# Mutating an antibody Fv against a Microviridae nonstructural protein

Target, a nonstructural protein from Microviridae (possibly a single domain): MRLGVFTVRDEKVGLFLPPFYARNKGEAIRSFADAARNKDHNFAKYPEDFTLYELGTFDDETSTFELPIPARVASVSEVMPDIS

Starting Fv, with heavy and light chains each numbered sequentially: VH: EVQLQQSGAELVRPGASVKLSCKASGYTSSNIIIHWVKQTPVHGLEWIGAINISSGVIVYNQKFKGKATLTADISSTTAYMELRSLTSEDSAVYFCISQELFGVTEYWGQGTTLTVSS VL: DIVMTQSPSSLAVSAGEKVTLSCKSSQSVFLKFIGINFLAWYQQKPGLSPTLLIYWASKRASGVPDRFTGSGSGTDFTLTITSVQAEDLAVYYCKQSLILQTFGGGTKLEIK

The predicted pose of the binder on its target:
């Protein structure tokens, strides 16, 4: 099975958080938005500072990574306007 | 304070299956990854795989595919590992480790001792 | 698969001495775009679960004393303990997490 590989960048310090796996981009966005709805989370505290990136794919059967140029997906602020 | 509570020691016969549990408490969200690690005197620590409790995404060490099956119950924040077709090579201490999806902090369970003997 | 090799397999030192533990990976664990070495060090005291000491090769985990220092990049990594204490009696493991996860074989540290 091929999984998407994602990470979050802290734009203020220019550092990336540990990468994580998701079945697709939509699942990664949901996880990102869920963290942002937790008001104790840094994503909620600093919604302009965190950006979700797609790094590539991981093939679970061969244990191989394909990590092209990372693609920006969304900031916390971009996923929060539609979440009450 | 995050805590991991693993199920108790198991004594089982070859050929059987066993299901080990790891309950996480103290987290404010279910965006948690649970890792499983096997420890033996001969091989030391070996990573088995991981499951995201919320999404159900699972990643295995290829060595343990077919031996281990990872599952989770999001409502109880509990991860499970089933080991099948047990042999003496499966006798080990098994640890679970929790990690927040967007964090670096990890917590280790106390370990579960599995003994496979006739 | 990335193989992790630790040396020495064991050593014994007097309290107050400096020790250096080696960990080498068969492939680089540095992900250039991210800027991170996916290398961690763990301490396992007798009868206890392992605990995280160092992550990303050189960052101390919360509560870890300053005498523990991680260094290195790519394939060659070092854990240095600058003034060994009696409570440092443990097995020390390195782990890579770039391609799945692989532990080294461990280094047993004894205090004379």
């Amino acid at each position: 099975m091929r999984l998407g590989v994602f990470t979050v960048r802290d734009e203020k310090v220019g550092l990336f958080l540990p990468p994580f796996y998701a079945r697709n981009k939509g699942e990664a966005i949901r996880s990102f938005a869920d963290a942002a709805r937790n008001k104790d989370h840094n994503f909620a505290k600093y919604p302009e500072d965190f950006t979700l990136y797609e790094l590539g794919t991981f093939d679970d059967e061969t244990s191989t990574f394909e990590l092209p140029i990372p693609a920006r997906v969304a900031s916390v602020s971009e996923v929060m306007p539609d979440i009450s | 304070e995050v805590q991991l509570q693993q199920s108790g020691a198991e004594l089982v016969r070859p050929g059987a299956s066993v299901k080990l549990s790891c309950k996480a408490s103290g987290y404010t969200s279910s965006n948690i990854i649970i890792h499983w690690v096997k420890q033996t005197p001969v091989h030391g620590l070996e990573w088995i795989g991981a499951i995201n409790i919320s999404s159900g995404v699972i990643v295995y060490n290829q060595k343990f595919k077919g031996k281990a099956t990872l599952t989770a119950d999001i409502s109880s924040t509990t991860a499970y590992m089933e080991l099948r077709s047990l042999t003496s090579e499966d006798s080990a201490v098994y640890f679970c480790i929790s990690q927040e999806l967007f964090g670096v902090t990890e917590y280790w369970g106390q370990g579960t001792t599995l003994t496979v003997s006739s | 698969d990335i193989v992790m090799t630790q040396s020495p397999s064991s050593l014994a030192v007097s309290a107050g001495e400096k020790v250096t533990l080696s960990c080498k990976s068969s492939q680089s664990v540095f992900l250039k775009f991210i800027g991170i070495n996916f290398l961690a060090w763990y301490q396992q005291k007798p009868g206890l679960s392992p605990t995280l000491l160092i992550y990303w090769a050189s960052k101390r985990a919360s509560g870890v004393p300053d005498r523990f220092t991680g260094s290195g990049s790519g394939t060659d990594f070092t854990l240095t303990i600058t003034s060994v204490q009696a409570e440092d009696l443990a097995v020390y493991y390195c782990k890579q997490s770039l391609i799945l996860q692989t532990f080294g074989g461990g280094t047993k540290l004894e205090i004379k």

All structures and binding outcomes here were computed, and none was measured.

## Design 1

Heavy serine 55 to threonine with light isoleucine 99 to threonine: predicted to be favorable against the target. In CDR-H2, heavy Thr55 kept the backbone hydrogen bond to target Arg23 and added packing against target Glu27, plausibly through its extra methyl group. In CDR-L3, light Thr99 rested on target Phe65 as isoleucine had. Neither mutation was tested alone, and both were carried forward.

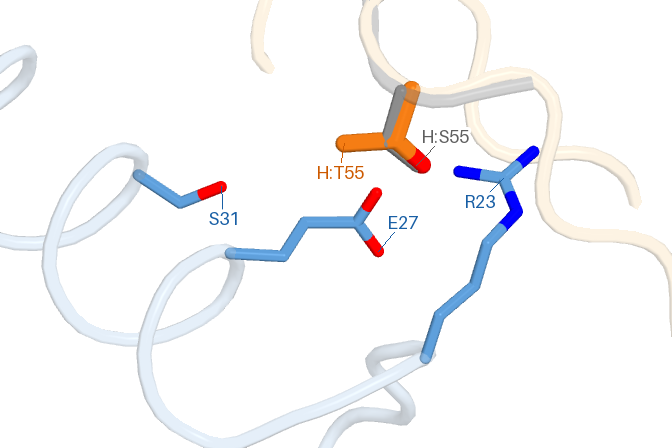
Heavy serine 55 to threonine near target Arg23, Glu27 and Ser31, with the old side chain in gray, the new one in orange and target residues in blue. Dashes in these pictures mark polar contacts in a single prediction; the text counts only contacts that most of the models share.

## Design 2

In our computational screen, heavy leucine 101 to phenylalanine with heavy glycine 103 to tyrosine was predicted to weaken binding greatly relative to the best design so far. In CDR-H3, heavy Phe101 kept leucine's contact with target Phe20 and also reached target Ser31. Heavy Gly103 had only grazed target Pro18, whereas tyrosine lay against target His41. The added contacts did not explain the loss, though two new rings may have crowded the loop. The pair was dropped.

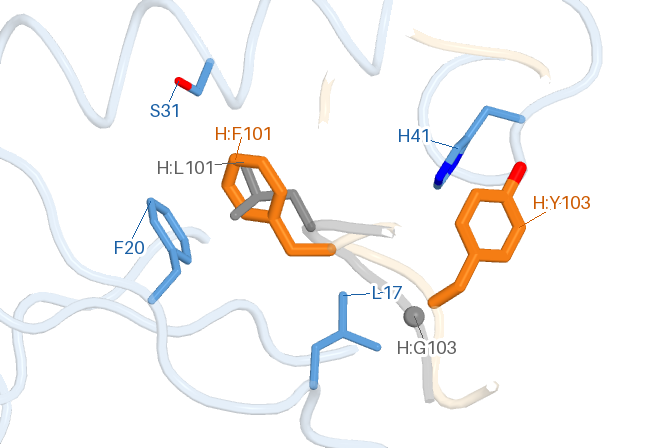
Heavy leucine 101 to phenylalanine and glycine 103 to tyrosine, with target Leu17, Phe20, Ser31 and His41.

## Design 3

For predicted binding, heavy leucine 101 to proline with light phenylalanine 33 to tyrosine was strongly detrimental. Heavy Pro101 lost the packing against target Phe20 and only brushed target His41. In CDR-L1, light Tyr33 retained target Ile69 and Pro70 and added Pro68. The lost hydrophobic contact made proline the likelier cause. Neither mutation was kept.

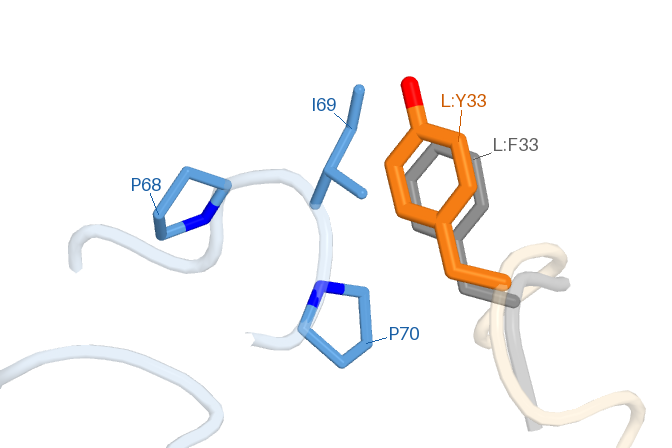
Light phenylalanine 33 to tyrosine, with target Pro68, Ile69 and Pro70.

## Design 4

Heavy phenylalanine 102 to valine with light threonine 99 to valine: computed to be highly unfavorable. Heavy Phe102 had sat in a largely hydrophobic pocket formed by target Val8, Phe20, Ser31, Phe32, Ala35 and Phe43; valine reached only target His41 and Phe43. Light Val99 stayed on target Phe65. New hydrogen bonds, from heavy Asn31 to target Ser31 and heavy Gln99 to the target Pro19 backbone, apparently could not offset the emptier pocket. The pair was discarded.

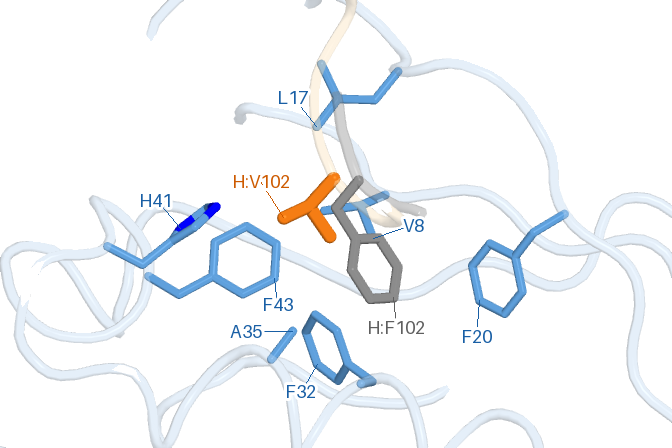
Heavy phenylalanine 102 to valine, with target residues including Val8, Phe20, Phe32, His41 and Phe43.

## Design 5

Light threonine 99 to tyrosine was predicted to leave binding about the same. Tyrosine lay against target Phe65 as threonine had, and light Leu31 gained a contact with target Leu55. The position seemed to have room for a ring without profiting from one, and light Thr99 stayed.

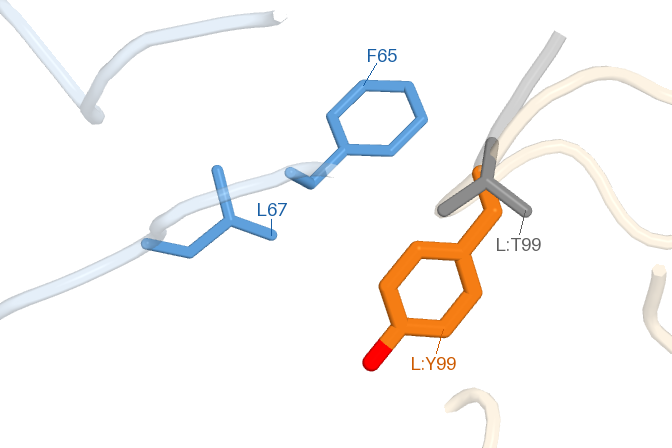
Light threonine 99 to tyrosine, with target Phe65 and Leu67.

## Design 6

For modelled binding, heavy leucine 101 to phenylalanine with heavy valine 104 to threonine was sharply detrimental. Heavy Phe101 again met target Ser31 as well as Phe20, and heavy Thr104 kept valine's contact with target Pro18, so the contacts offered no clear cause. Two large losses sharing phenylalanine suggested a poor fit for the ring, although a hydroxyl beside the nonpolar proline could also have been costly. Both mutations were dropped.

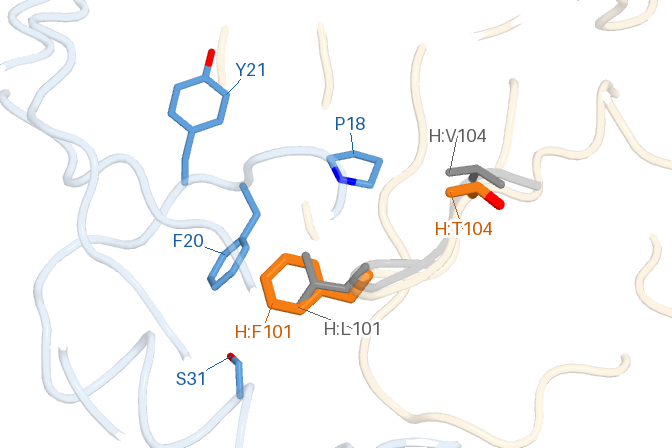
Heavy leucine 101 to phenylalanine and valine 104 to threonine, with target Pro18, Phe20, Tyr21 and Ser31.

## Design 7

Heavy glycine 56 to serine with light phenylalanine 33 to aspartate: essentially no predicted effect. In CDR-H2, heavy Ser56 only skimmed target Arg23, like glycine. Light Asp33 gave up target Ile69 but still met Pro70, suggesting that the aromatic ring was dispensable. The best design so far was unchanged.

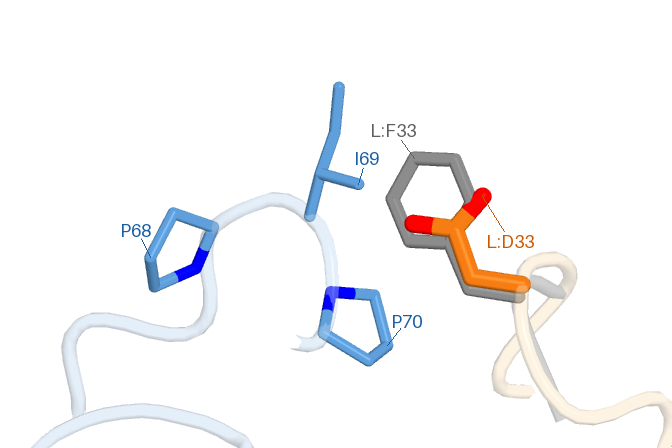
Light phenylalanine 33 to aspartate, with target Pro68, Ile69 and Pro70.

## Design 8

In the screen, heavy phenylalanine 102 to leucine with light isoleucine 36 to valine was predicted to weaken binding. Heavy Leu102 retained target Val8, Phe32 and Phe43 and added Leu17, but lost Phe20, Ser31 and Ala35. Light Val36 in CDR-L1 stayed on target Phe16, and heavy Leu101 picked up target Ser31. Although hydrophobic, leucine probably matched the pocket less well than a flat ring. Neither mutation was kept.

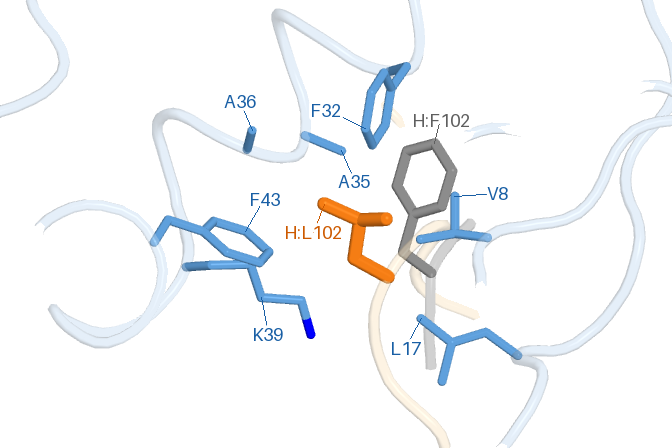
Heavy phenylalanine 102 to leucine, with target residues including Val8, Leu17, Phe32, Ala35 and Phe43.

## Design 9

For predicted binding, heavy glycine 56 to glutamate was roughly neutral. Like glycine, glutamate made only marginal contact with target Arg23, and no salt bridge appeared. An opposite charge nearby seemed to add little without the geometry to pair. Heavy Gly56 remained.

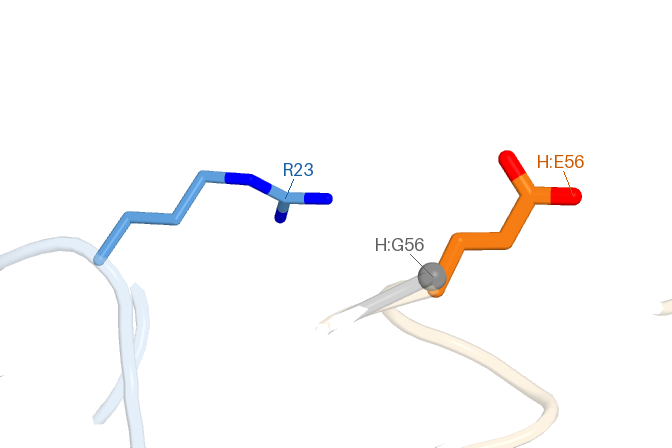
Heavy glycine 56 to glutamate, with target Arg23.

## Design 10

Heavy threonine 55 to glutamate with heavy phenylalanine 102 to valine: predicted to be very unfavorable. The Fv could not be placed reliably on the target, so no new contacts could be read. Losing the pocket-filling ring was a plausible cause, as in Design 4, but an acid replacing the threonine beside target Glu27 might also have been repelled. The pair was rejected.

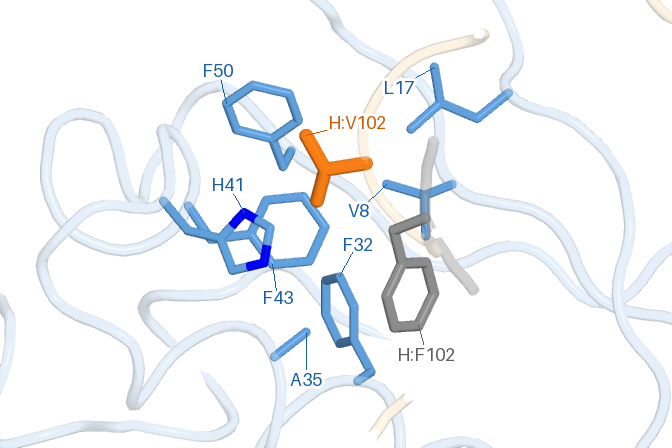
Heavy phenylalanine 102 to valine, with target residues including Val8, Phe32, Ala35 and Phe43.

## Design 11

Heavy phenylalanine 102 to alanine with light leucine 100 to isoleucine was predicted to weaken binding. Heavy Ala102 kept only target Val8 and Phe43 from the pocket, while light Ile100 in CDR-L3 held target Phe58 but lost Phe65. The extra hydrogen bonds of Design 4 reappeared. Reduced packing probably mattered, yet the loss was milder than in either heavy Val102 design, so side-chain size alone did not explain the order. Both mutations were dropped.

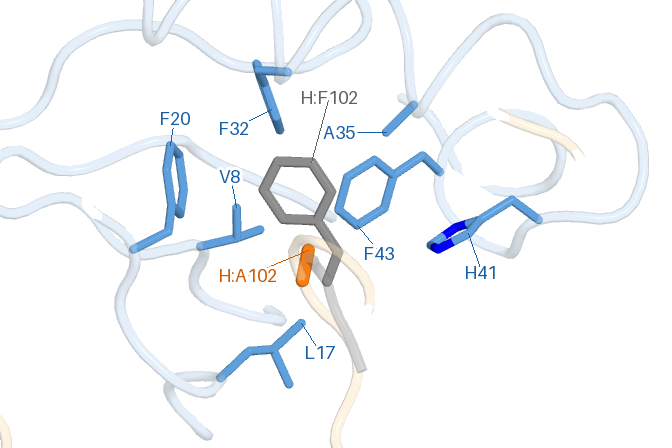
Heavy phenylalanine 102 to alanine, with target residues including Val8, Phe20, Phe32 and Phe43.

## Design 12

For computed binding, heavy leucine 101 to proline alone was severely detrimental. Leucine had rested on target Phe20; with proline, the complex was too uncertain to assign contacts. Proline restricts the backbone and lacks an amide hydrogen, so it may have distorted the loop that presents heavy Phe102. It could by itself have accounted for the loss in Design 3. Heavy Leu101 stayed.

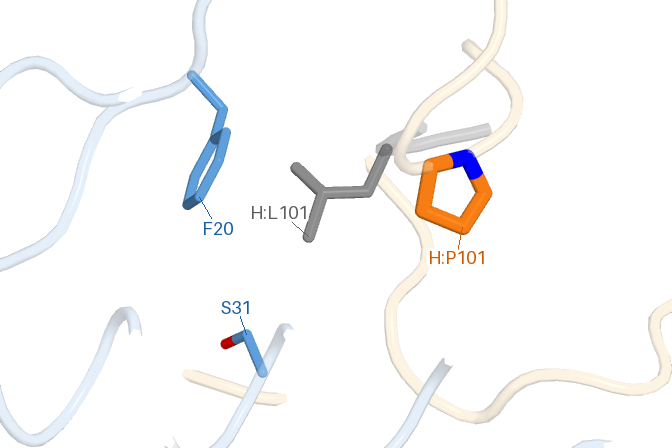
Heavy leucine 101 to proline, with target Phe20 and Ser31.

## Design 13

Heavy glycine 56 to leucine with heavy isoleucine 58 to leucine: modelled as unfavorable. Before and after, these CDR-H2 positions only grazed target Arg23 and Leu3, respectively, leaving the result unexplained by contacts. The mutations may have disturbed the neighboring heavy Val57 and Val59. Neither was carried forward.

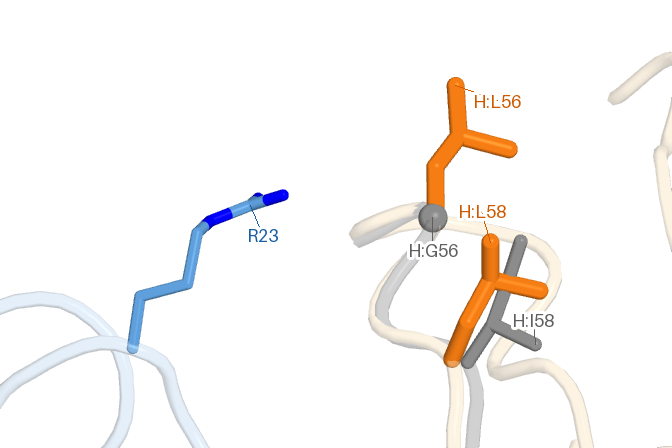
Heavy glycine 56 to leucine and isoleucine 58 to leucine, with target Arg23.

## Design 14

In the screen, light phenylalanine 38 to tyrosine with light leucine 98 to tyrosine was predicted to weaken binding. Light Tyr38 in CDR-L1 stayed on target Pro19, while light Tyr98 in CDR-L3 traded a faint contact with target Phe65 for one with Leu67. Light Trp56 in CDR-L2 lost its packing against target Pro18, suggesting that the added bulk shifted another part of the interface. The pair was discarded.

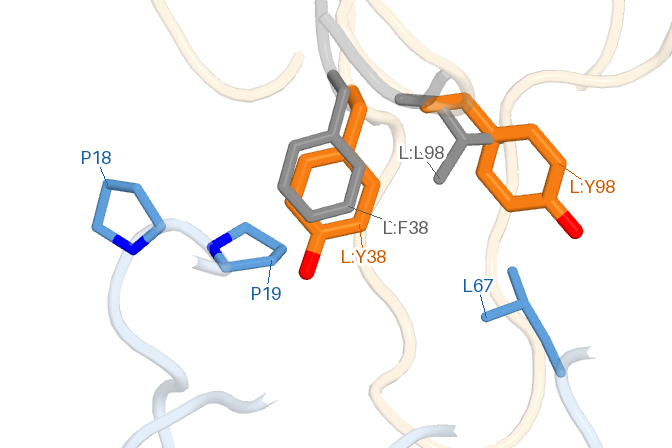
Light phenylalanine 38 to tyrosine and leucine 98 to tyrosine, with target Pro18, Pro19 and Leu67.

## Design 15

For predicted binding, heavy threonine 55 to arginine with light threonine 99 to tyrosine was detrimental. Heavy Arg55 kept threonine's contacts and added a hydrogen bond to target Ser31 and a salt bridge with target Asp34, but came close to target Arg30. Light Tyr99 remained on target Phe65 and had been neutral alone, which pointed to arginine. Repulsion between the positive charges may have outweighed the new bonds. Neither mutation was kept.

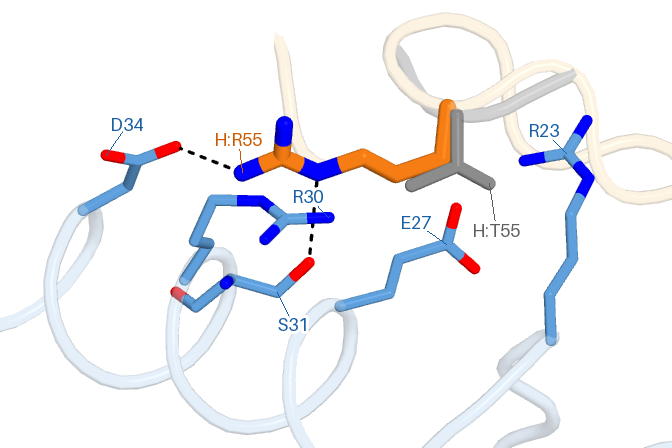
Heavy threonine 55 to arginine, with target Arg23, Glu27, Arg30, Ser31 and Asp34.

## Design 16

Heavy glycine 103 to histidine with light phenylalanine 33 to proline: predicted to be favorable. Heavy His103 packed against target His41, where glycine had merely brushed target Pro18. Light Pro33 kept target Pro70 but lost Ile69; meanwhile, light Leu31 gained target Leu67 and light Ile36 left target Phe16. The histidine contact or a stiffer CDR-L1 could have helped, but their effects were not separated. Both mutations joined the best design so far.

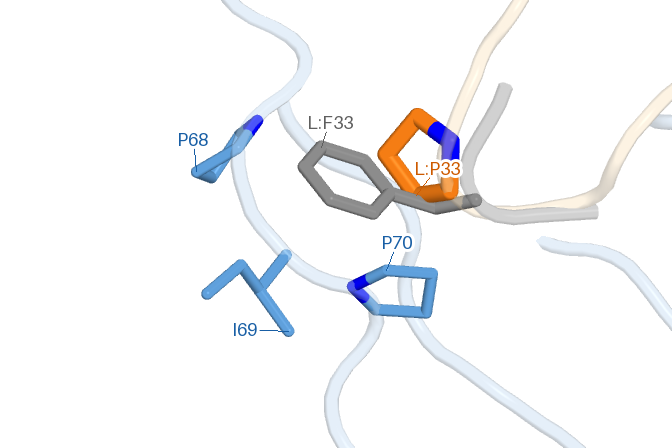
Light phenylalanine 33 to proline, with target Pro68, Ile69 and Pro70.

## Design 17

In our computational screen, heavy asparagine 52 to leucine was predicted to strengthen binding. This CDR-H2 asparagine had made no consistent target contact. Leucine lightly touched target Tyr21 and Ser31, and heavy Val57 gained packing against target Tyr21. A nonpolar side chain may therefore have helped the loop settle against that ring. The mutation was kept.

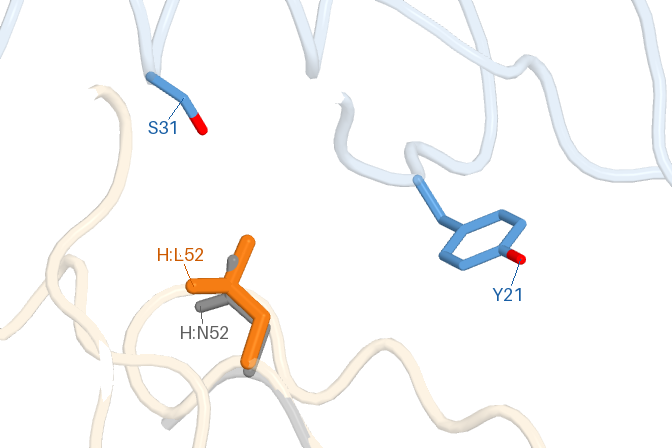
Heavy asparagine 52 to leucine, with target Tyr21 and Ser31.

## What the predictions favored

Design 17 was the best overall, with a confidently modelled interface and far better predicted binding than the start. It carried heavy Leu52, Thr55 and His103, and light Pro33 and Thr99.

Final Fv: VH: EVQLQQSGAELVRPGASVKLSCKASGYTSSNIIIHWVKQTPVHGLEWIGAILISTGVIVYNQKFKGKATLTADISSTTAYMELRSLTSEDSAVYFCISQELFHVTEYWGQGTTLTVSS VL: DIVMTQSPSSLAVSAGEKVTLSCKSSQSVFLKPIGINFLAWYQQKPGLSPTLLIYWASKRASGVPDRFTGSGSGTDFTLTITSVQAEDLAVYYCKQSLTLQTFGGGTKLEIK

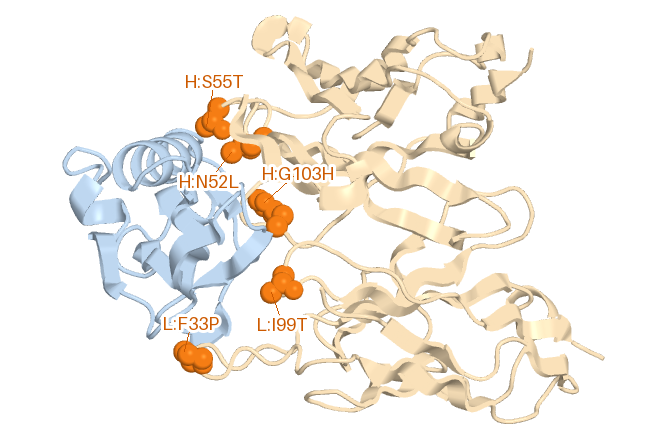
The final complex, with the target in pale blue, the binder in pale orange and side chains that differ from the start as orange spheres.

The predictions favored a hydrophobic CDR-H3: heavy Phe102 as a ring in the target's pocket, heavy Leu101 as an aliphatic partner for target Phe20, and heavy Val104 on target Pro18. Heavy His103 extended this patch to target His41, though tyrosine made that contact too in a design that fared poorly.

In CDR-H2, they favored nonpolar heavy Leu52 and small, uncharged heavy Thr55 beside target Arg23 and Glu27, with heavy Val57 and Val59 covering target Tyr21. In the framework, heavy Lys65, never mutated, formed a salt bridge with target Asp60.

The light chain supplied mostly nonpolar packing: light Phe38 on target Pro19, light Trp56 on target Leu17 and Pro18, light Ile34 on target Phe16 and Leu55, and light Leu100 on target Phe58 and Phe65. Light positions 33 and 99 accepted varied side chains, and heavy position 56 tolerated serine or glutamate.

The predictions argued most directly against proline at heavy 101. Paired mutations also cautioned against phenylalanine there, replacing heavy Phe102, a charge at heavy 55, leucines at both heavy 56 and 58, and tyrosines at both light 38 and 98. Extra contacts alone were a poor guide to predicted binding.